Designing a minibinder against a Chloroflexota dUTP diphosphatase

We start with a 63-residue helical minibinder that lays its second helix across the strands and loops of dUTP diphosphatase from Chloroflexota. Everything we say about its structure and binding comes from computed predictions, not measurements.

The target sequence: MEEPKQHENKLGGGQVLRVKKLYPDARLPRRATRDATGLDLFAYIKGRSRRILLQEKPKLIGTGIAAEVPRGYDAQIRPRSGLSAKGVMVAFGTVDSDYRGEVMVTMYALGQGNSFEVKHGDRIAQLVLGRLADLPMEEAEELSPTDRGPQGHGSTGMA

The starting design: MKIKTYEEHRKKSKEWAKKYGIKGFLDSEDDEYQLELLFDLVKYGKIKTEEELEKLFYILFPR

This is the structural model for those sequences.
Amino acid sequence: MEEPKQHENKLGGGQVLRVKKLYPDARLPRRATRDATGLDLFAYIKGRSRRILLQEKPKLIGTGIAAEVPRGYDAQIRPRSGLSAKGVMVAFGTVDSDYRGEVMVTMYALGQGNSFEVKHGDRIAQLVLGRLADLPMEEAEELSPTDRGPQGHGSTGMA
Amino acid sequence: MKIKTYEEHRKKSKEWAKKYGIKGFLDSEDDEYQLELLFDLVKYGKIKTEEELEKLFYILFPR
Repeated sequence: MEEPKQHENKLGGGQVLRVKKLYPDARLPRRATRDATGLDLFAYIKGRSRRILLQEKPKLIGTGIAAEVPRGYDAQIRPRSGLSAKGVMVAFGTVDSDYRGEVMVTMYALGQGNSFEVKHGDRIAQLVLGRLADLPMEEAEELSPTDRGPQGHGSTGMA
Repeated sequence: MKIKTYEEHRKKSKEWAKKYGIKGFLDSEDDEYQLELLFDLVKYGKIKTEEELEKLFYILFPR
């Protein structure tokens, strides 16, 4: 009997996120601090001005990098809280494990008449790796009861 | 998906800009940058149909 297959750690991309710079001057994702939740993603903007104005319509912002996500993980693009507080939105996204194109961030500015200028090299989002659960799923006609139960109100509402 | 090159994508996008009445399409480098990124999604299989591509084009380019 064969052991449960180790998640491709030893056979393929291993336990590392592999990142390719698509341009020599692209910046590799990095953690801002040792304990940061994710890796900073940096804007890579082509053209003479090297900046993009965000308004209510979404824009794609490139990062100049491509990623190879190890099997069993996903890579999620998440907003940075500082930008979100300013009304600069990042659409939550997943970098699929079989995607090898440029990692892109979809961005827009909330509020009619609002705008925000993204410059080449700006920190625009974070890339967060998550381990995928590989649990079997089954349909159930009933779910196990809990202390809350279907009629129970064992918690207060939002505090 | 019949669009295989950036030049085909660009030509089709000009047709869509006319269809949707988008003024000043490709007057700026920002438009070209957006098209290049959009085509990368086609090239690497994230967009699989012309219908999907047209819908995303419509979202990304102001009327």

At one end of that helix, binder E29 pairs with target R48. In the middle, binder Y33 and Q34 hydrogen-bond to the target's backbone, while L37 and L41 cover target M104. At the far end, binder Y44 and K46 meet the loop around target Y99, and the third helix adds contacts with target P58 and L60. Each variant is built on, and compared with, the best design so far, which we call the current lead. Replacements are always in the binder.

We begin with Q34V/L37M/L41V/K46H. Binder Q34 bonds to the backbone of target L60, L37 and L41 touch target M104, and binder K46 pairs with target D96. The predicted summary for this set is a large setback. No reliable pose emerges. Valine cannot make glutamine's side-chain hydrogen bond, and histidine is mostly uncharged, but we cannot apportion blame among four replacements.

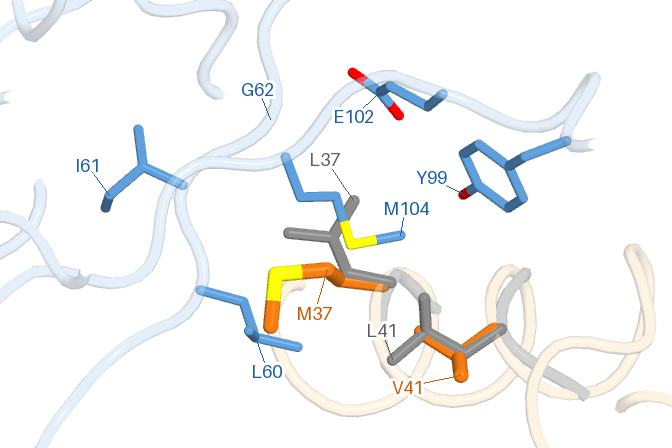
L37M and L41V are overlaid on the lead's pose near target L60, I61, G62 and M104, with old side chains gray, new ones orange and target residues blue. Each close-up shows one of several predicted models, with close polar atoms joined by dashes; only those that persist from model to model count as bonds in the text.

Next is E29D/Y33N/Y44W/L60Q. Binder E29 pairs with target R48, and Y33 bonds to the backbone of target Y44 and G62. Binder Y44 rests on target Y99 through G101, and binder L60 on target L60. The model suggests that this combination leaves affinity lower than before. The new tryptophan and glutamine keep their predecessors' neighbors, but D29 loses the salt bridge, and N33 only grazes target K46 and I52. Losing the tyrosine's reach is a plausible cause.

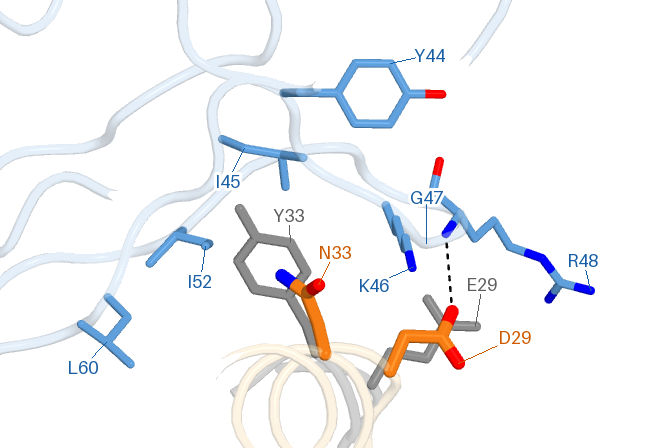
Y33N and E29D are shown with target Y44, I45, K46, G47, R48 and I52.

Now consider E29R/Y33A/K46R/I59V. Binder E29 and K46 form salt bridges with target R48 and D96, Y33 lies against target I45, K46 and I52, and I59 touches target P58. Given these replacements, the model would expect greatly diminished binding. It cannot place the binder with confidence. An arginine facing target R48 may be repelled, and alanine would leave the tyrosine's space empty.

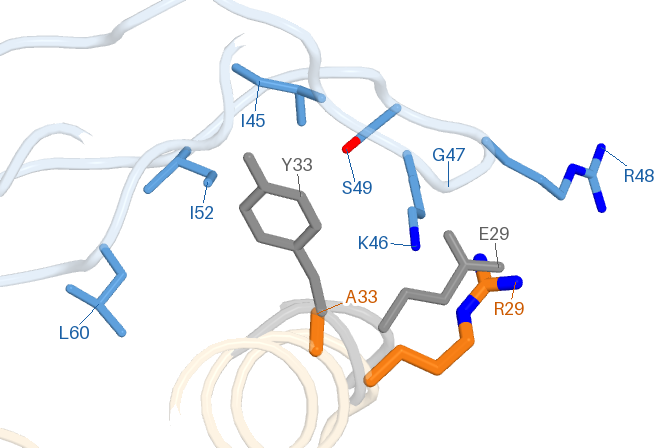
Y33A and E29R are overlaid on the lead's pose near target I45, K46, R48 and I52.

In E29D/L37M, we change the partner of target R48 and the leucine that covers target L60, I61, G62 and M104. Due to this pair, the predicted interaction is undermined. D29 keeps a backbone hydrogen bond to target R48 but not the salt bridge. M37 leaves target I61 and G62 and touches E102 instead. Methionine is hydrophobic too, so its shape may be the difficulty, though either replacement could contribute.

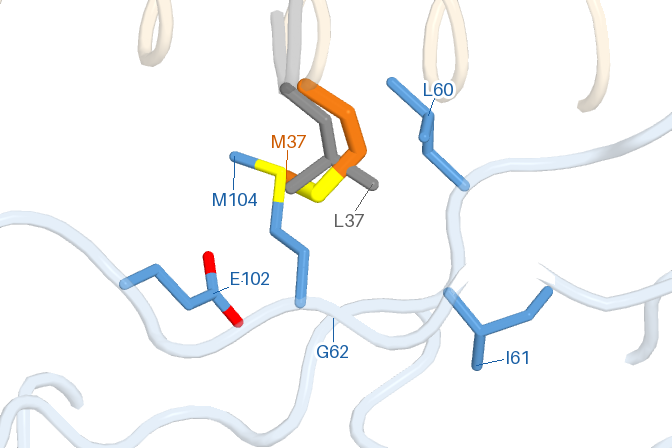
L37M is shown with target L60, I61, G62, E102 and M104.

Q34K/L37Y alters two binder residues that both touch target L60, with Q34 also lying against target K59. As a result, predicted affinity decreases sharply. There is no dependable pose to inspect. Lysine would bring positive charge beside target K59, and tyrosine may be too large for the leucine's place.

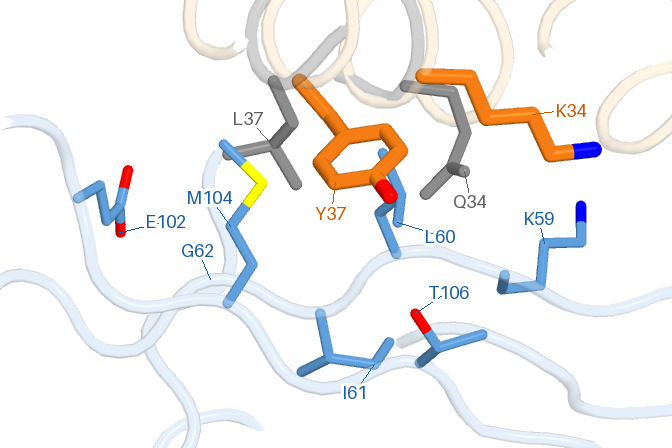
L37Y and Q34K are overlaid on the lead's pose near target K59, L60, I61, G62 and M104.

Our next variant is W16L/D30E/D40V/L56M. Binder W16 and L56 have no steady target contact, and D30 touches target I52. Binder D40 bonds to the backbone of target E102, but sits close to that residue's negative charge. Following these replacements, the binder is predicted to bind more strongly, and this becomes the current lead.

The longer E30 forms a salt bridge with target K59, while V40 rests against target G101 and M104. M56 brushes target L60, and L16 stays off the interface. Trading a like-charge encounter for nonpolar contact is a reasonable explanation, though no replacement is tested alone. All four carry forward.

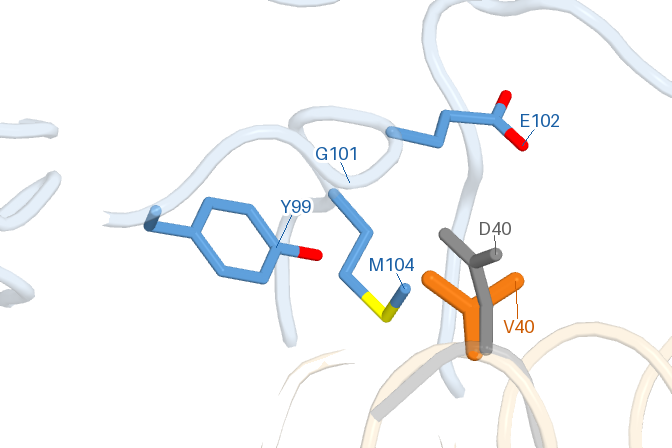
D40V is shown with target Y99, G101, E102 and M104.

With E30Q/L37F, we replace the new partner of target K59 and the leucine over target L60 and M104. In summary, the prediction is a major setback. The binder finds no convincing position. Glutamine gives up the charge pairing, and a rigid phenyl ring may crowd the surface that leucine fits.

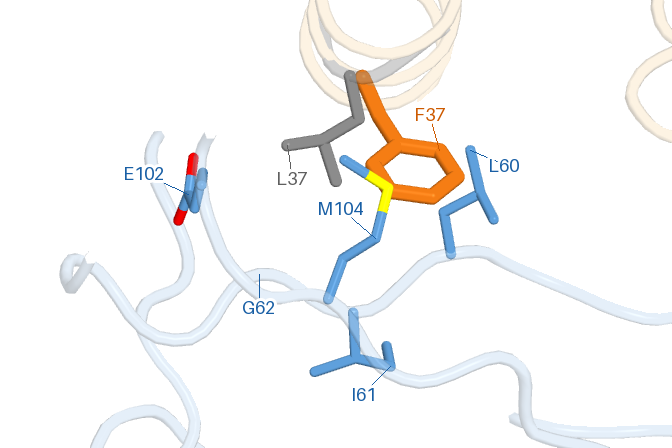
L37F is overlaid on the lead's pose near target L60, I61, G62, E102 and M104.

Then comes Q34L/L38Y/Y44F/K46V. Binder Q34 bonds to the backbone of target L60, which L38 only skims. Binder Y44 and K46 both touch target Y99, and the lysine pairs with target D96. The model suggests that these changes leave affinity far lower than before. It offers no trustworthy pose. Removing both a hydrogen bond and a salt bridge may matter, as may the added bulk at binder position 38.

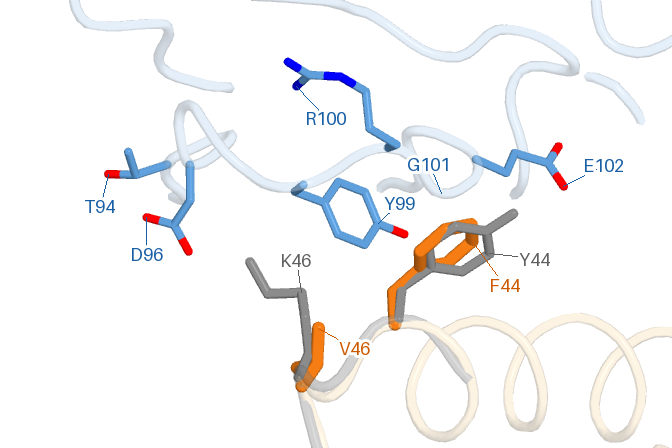
Y44F and K46V are overlaid on the lead's pose near target D96, Y99, R100 and G101.

H9L/P62N takes us away from the second helix. Binder H9 has no steady target contact, and P62, in the tail, leans on target K57. Given this pair, the model would expect improved binding, so both replacements enter the current lead. N62 makes a hydrogen bond to target K57 through its own backbone. Releasing proline's constraint on the chain may allow this. L9 remains away from the target, so the contacts cannot explain any part it plays.

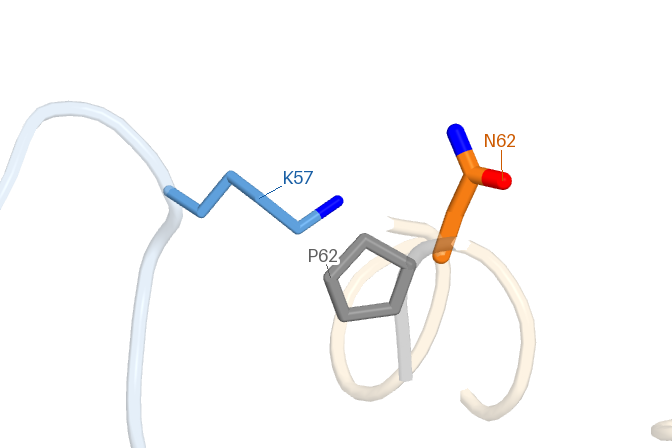
P62N is shown with target K57.

We turn to Y33D/Y44I. Binder Y33 bridges the backbones of target Y44 and G62, and binder Y44 covers target Y99, R100 and G101. Due to these replacements, the modelled interaction is badly undermined. D33 gains a salt bridge with target K46 but loses both backbone bonds, and I44 touches only target Y99. One new charge pair apparently cannot make up for two broad aromatic contacts.

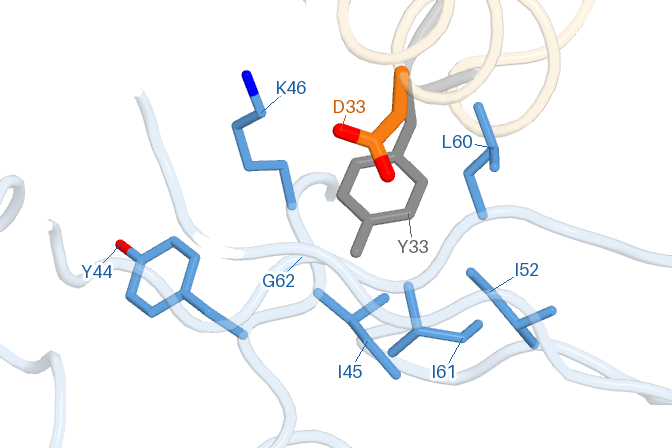
Y33D is shown with target Y44, I45, K46, I52 and G62.

In L60Y/N62Q, the original binder residues touch target L60 and K57, respectively. As a result of this pair, predicted affinity roughly holds, and we keep the current lead. Y60 spreads across target P58, K59 and L60 and hydrogen-bonds to target T106 and K57. Q62 keeps its backbone bond, as we would expect of a bond that needs no particular side chain. Binder R63, however, now approaches the like charge of target K57, which may offset the added contacts.

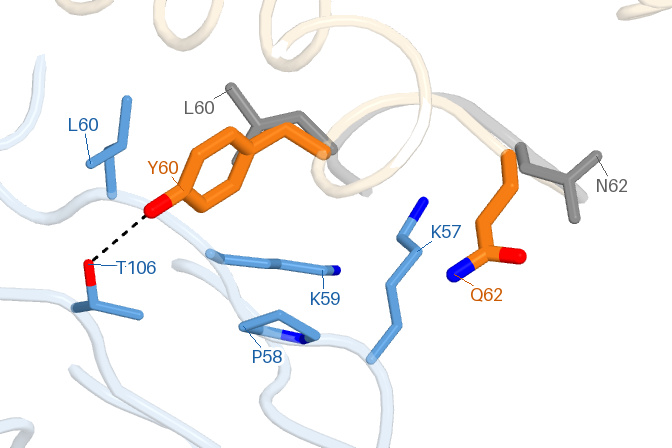
L60Y and N62Q are shown with target K57, P58, K59, L60 and T106.

Y33V/V40R changes the tyrosine against target I45, K46 and I52, and the valine against target G101 and M104. Following these changes, the binder is expected to bind much more weakly. V33 reaches only target K46. R40 finds a hydrogen bond to target Y23, but also comes near the positive charge of target K46. Lost packing and repulsion probably both count.

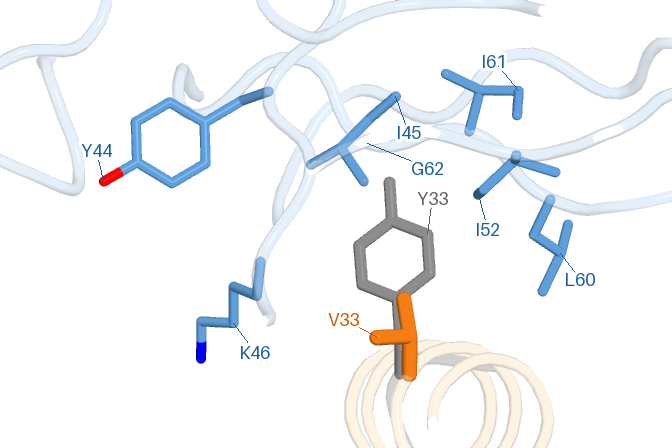
Y33V is shown with target Y44, I45, K46, I52 and G62.

Next we take E29P/E36R, where the binder's glutamates pair with target R48 and K46, respectively. Our summary for this pair is a large predicted setback. No pose is well supported. Both salt bridges become impossible, arginine would face a lysine, and proline may disturb the local backbone.

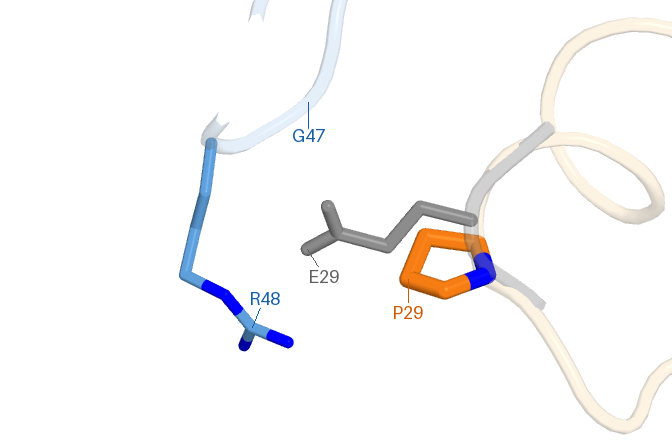
E29P is overlaid on the lead's pose near target G47 and R48.

Y33F/Y58D removes the hydroxyl through which binder Y33 bonds to the target's backbone, and replaces a third-helix tyrosine with no steady target contact. The model suggests that this leaves affinity far below the lead's. The binder's placement becomes uncertain. The hydroxyl may be important, although aspartate at position 58 could also unsettle the binder's fold.

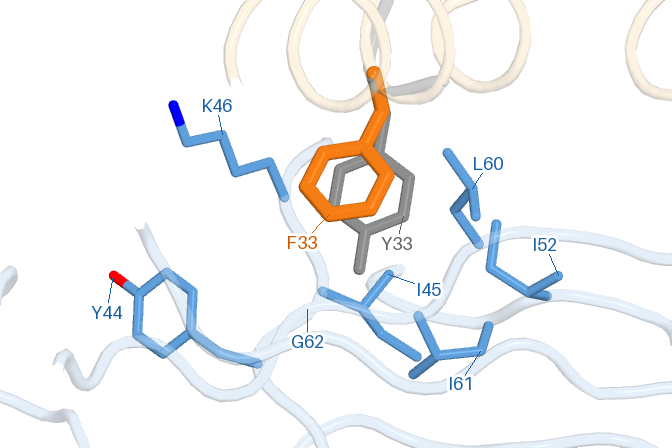
Y33F is overlaid on the lead's pose near target Y44, I45, K46, I52 and G62.

In E29Q/Y33F, we remove that same hydroxyl along with the charge that pairs with target R48. Given this combination, the model would expect severely diminished binding. Again there is no reliable pose. Two different pairings now suggest that the ring alone is insufficient, though neither isolates Y33F.

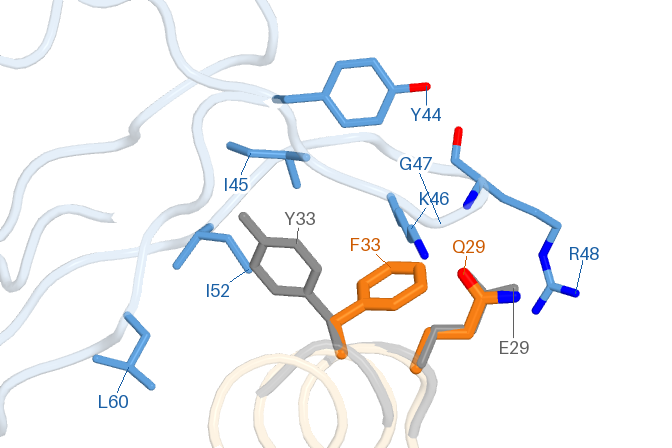
Y33F and E29Q are overlaid on the lead's pose near target Y44, K46, G47, R48 and I52.

E30D/L37I shortens the partner of target K59 and moves the branch in the side chain covering target L60, I61, G62 and M104. Due to this pair, the predicted interaction is strongly undermined. D30 keeps its salt bridge, but I37 loses target G62. Nearby, binder Y33 and Q34 lose packing against target K46 and L60, respectively, and E29 loses its salt bridge with target R48. Branching closer to the backbone may change how the helix sits.

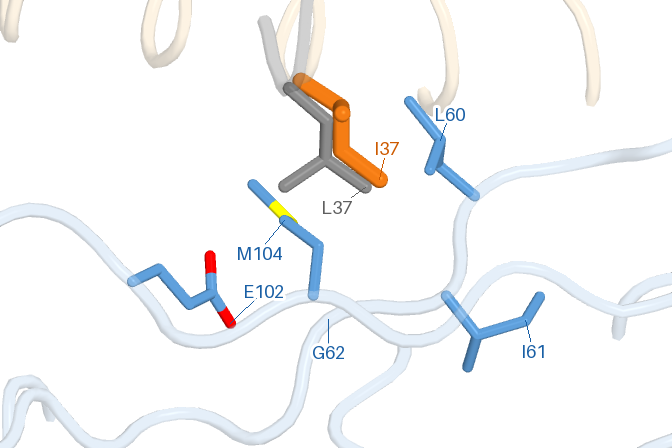
L37I is shown with target L60, I61, G62, E102 and M104.

E30D/I59K shortens the same partner of target K59 and replaces the isoleucine touching target P58. As a result, computed affinity more or less holds, and the lead is unchanged. D30 touches only target I52, and binder K59 just grazes target K57. The salt bridges from binder positions 29 and 30 both disappear, so neither seems indispensable. Since E30D is tolerated here, L37I is the likelier cause of the previous result.

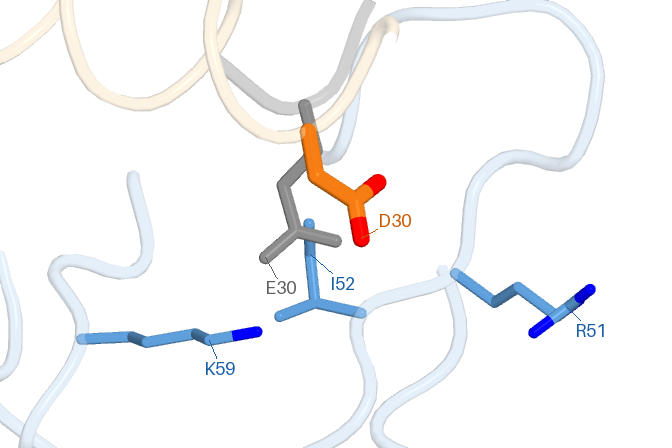
E30D is shown with target R51, I52 and K59.

The best design overall therefore carries H9L/W16L/D30E/D40V/L56M/P62N. Its interface is confidently modelled, and its predicted binding is far better than that of the starting design.

The final design: MKIKTYEELRKKSKELAKKYGIKGFLDSEEDEYQLELLFVLVKYGKIKTEEELEKMFYILFNR

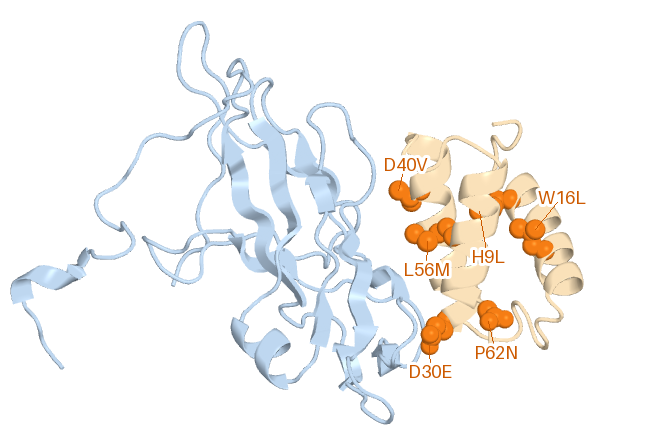
The final complex is shown with the target pale blue, the binder pale orange and side chains that differ from the start as orange spheres.

So what does this target want? The predictions favor tyrosine at binder position 33, with its ring against target I45, K46 and I52 and its hydroxyl reaching the target's backbone. They favor leucine at 37, over target L60 through G62 and M104. Every variant altering either position fares worse, although always with other replacements present.

Around that center, they favor keeping binder Q34 for its backbone bond, L41 against target M104, and binder Y44 on the loop at target Y99. Position 40 appears to suit a small nonpolar side chain. The favored charges are glutamates at binder positions 29, 30 and 36, facing target R48, K59 and K46, and lysine at 46, facing target D96. Binder positions 59 and 60 seem more forgiving, and at 62 a backbone free to hydrogen-bond appears useful. The predictions argue against shrinking Y33 or removing its hydroxyl, reshaping L37, and placing like charges face to face along the second helix.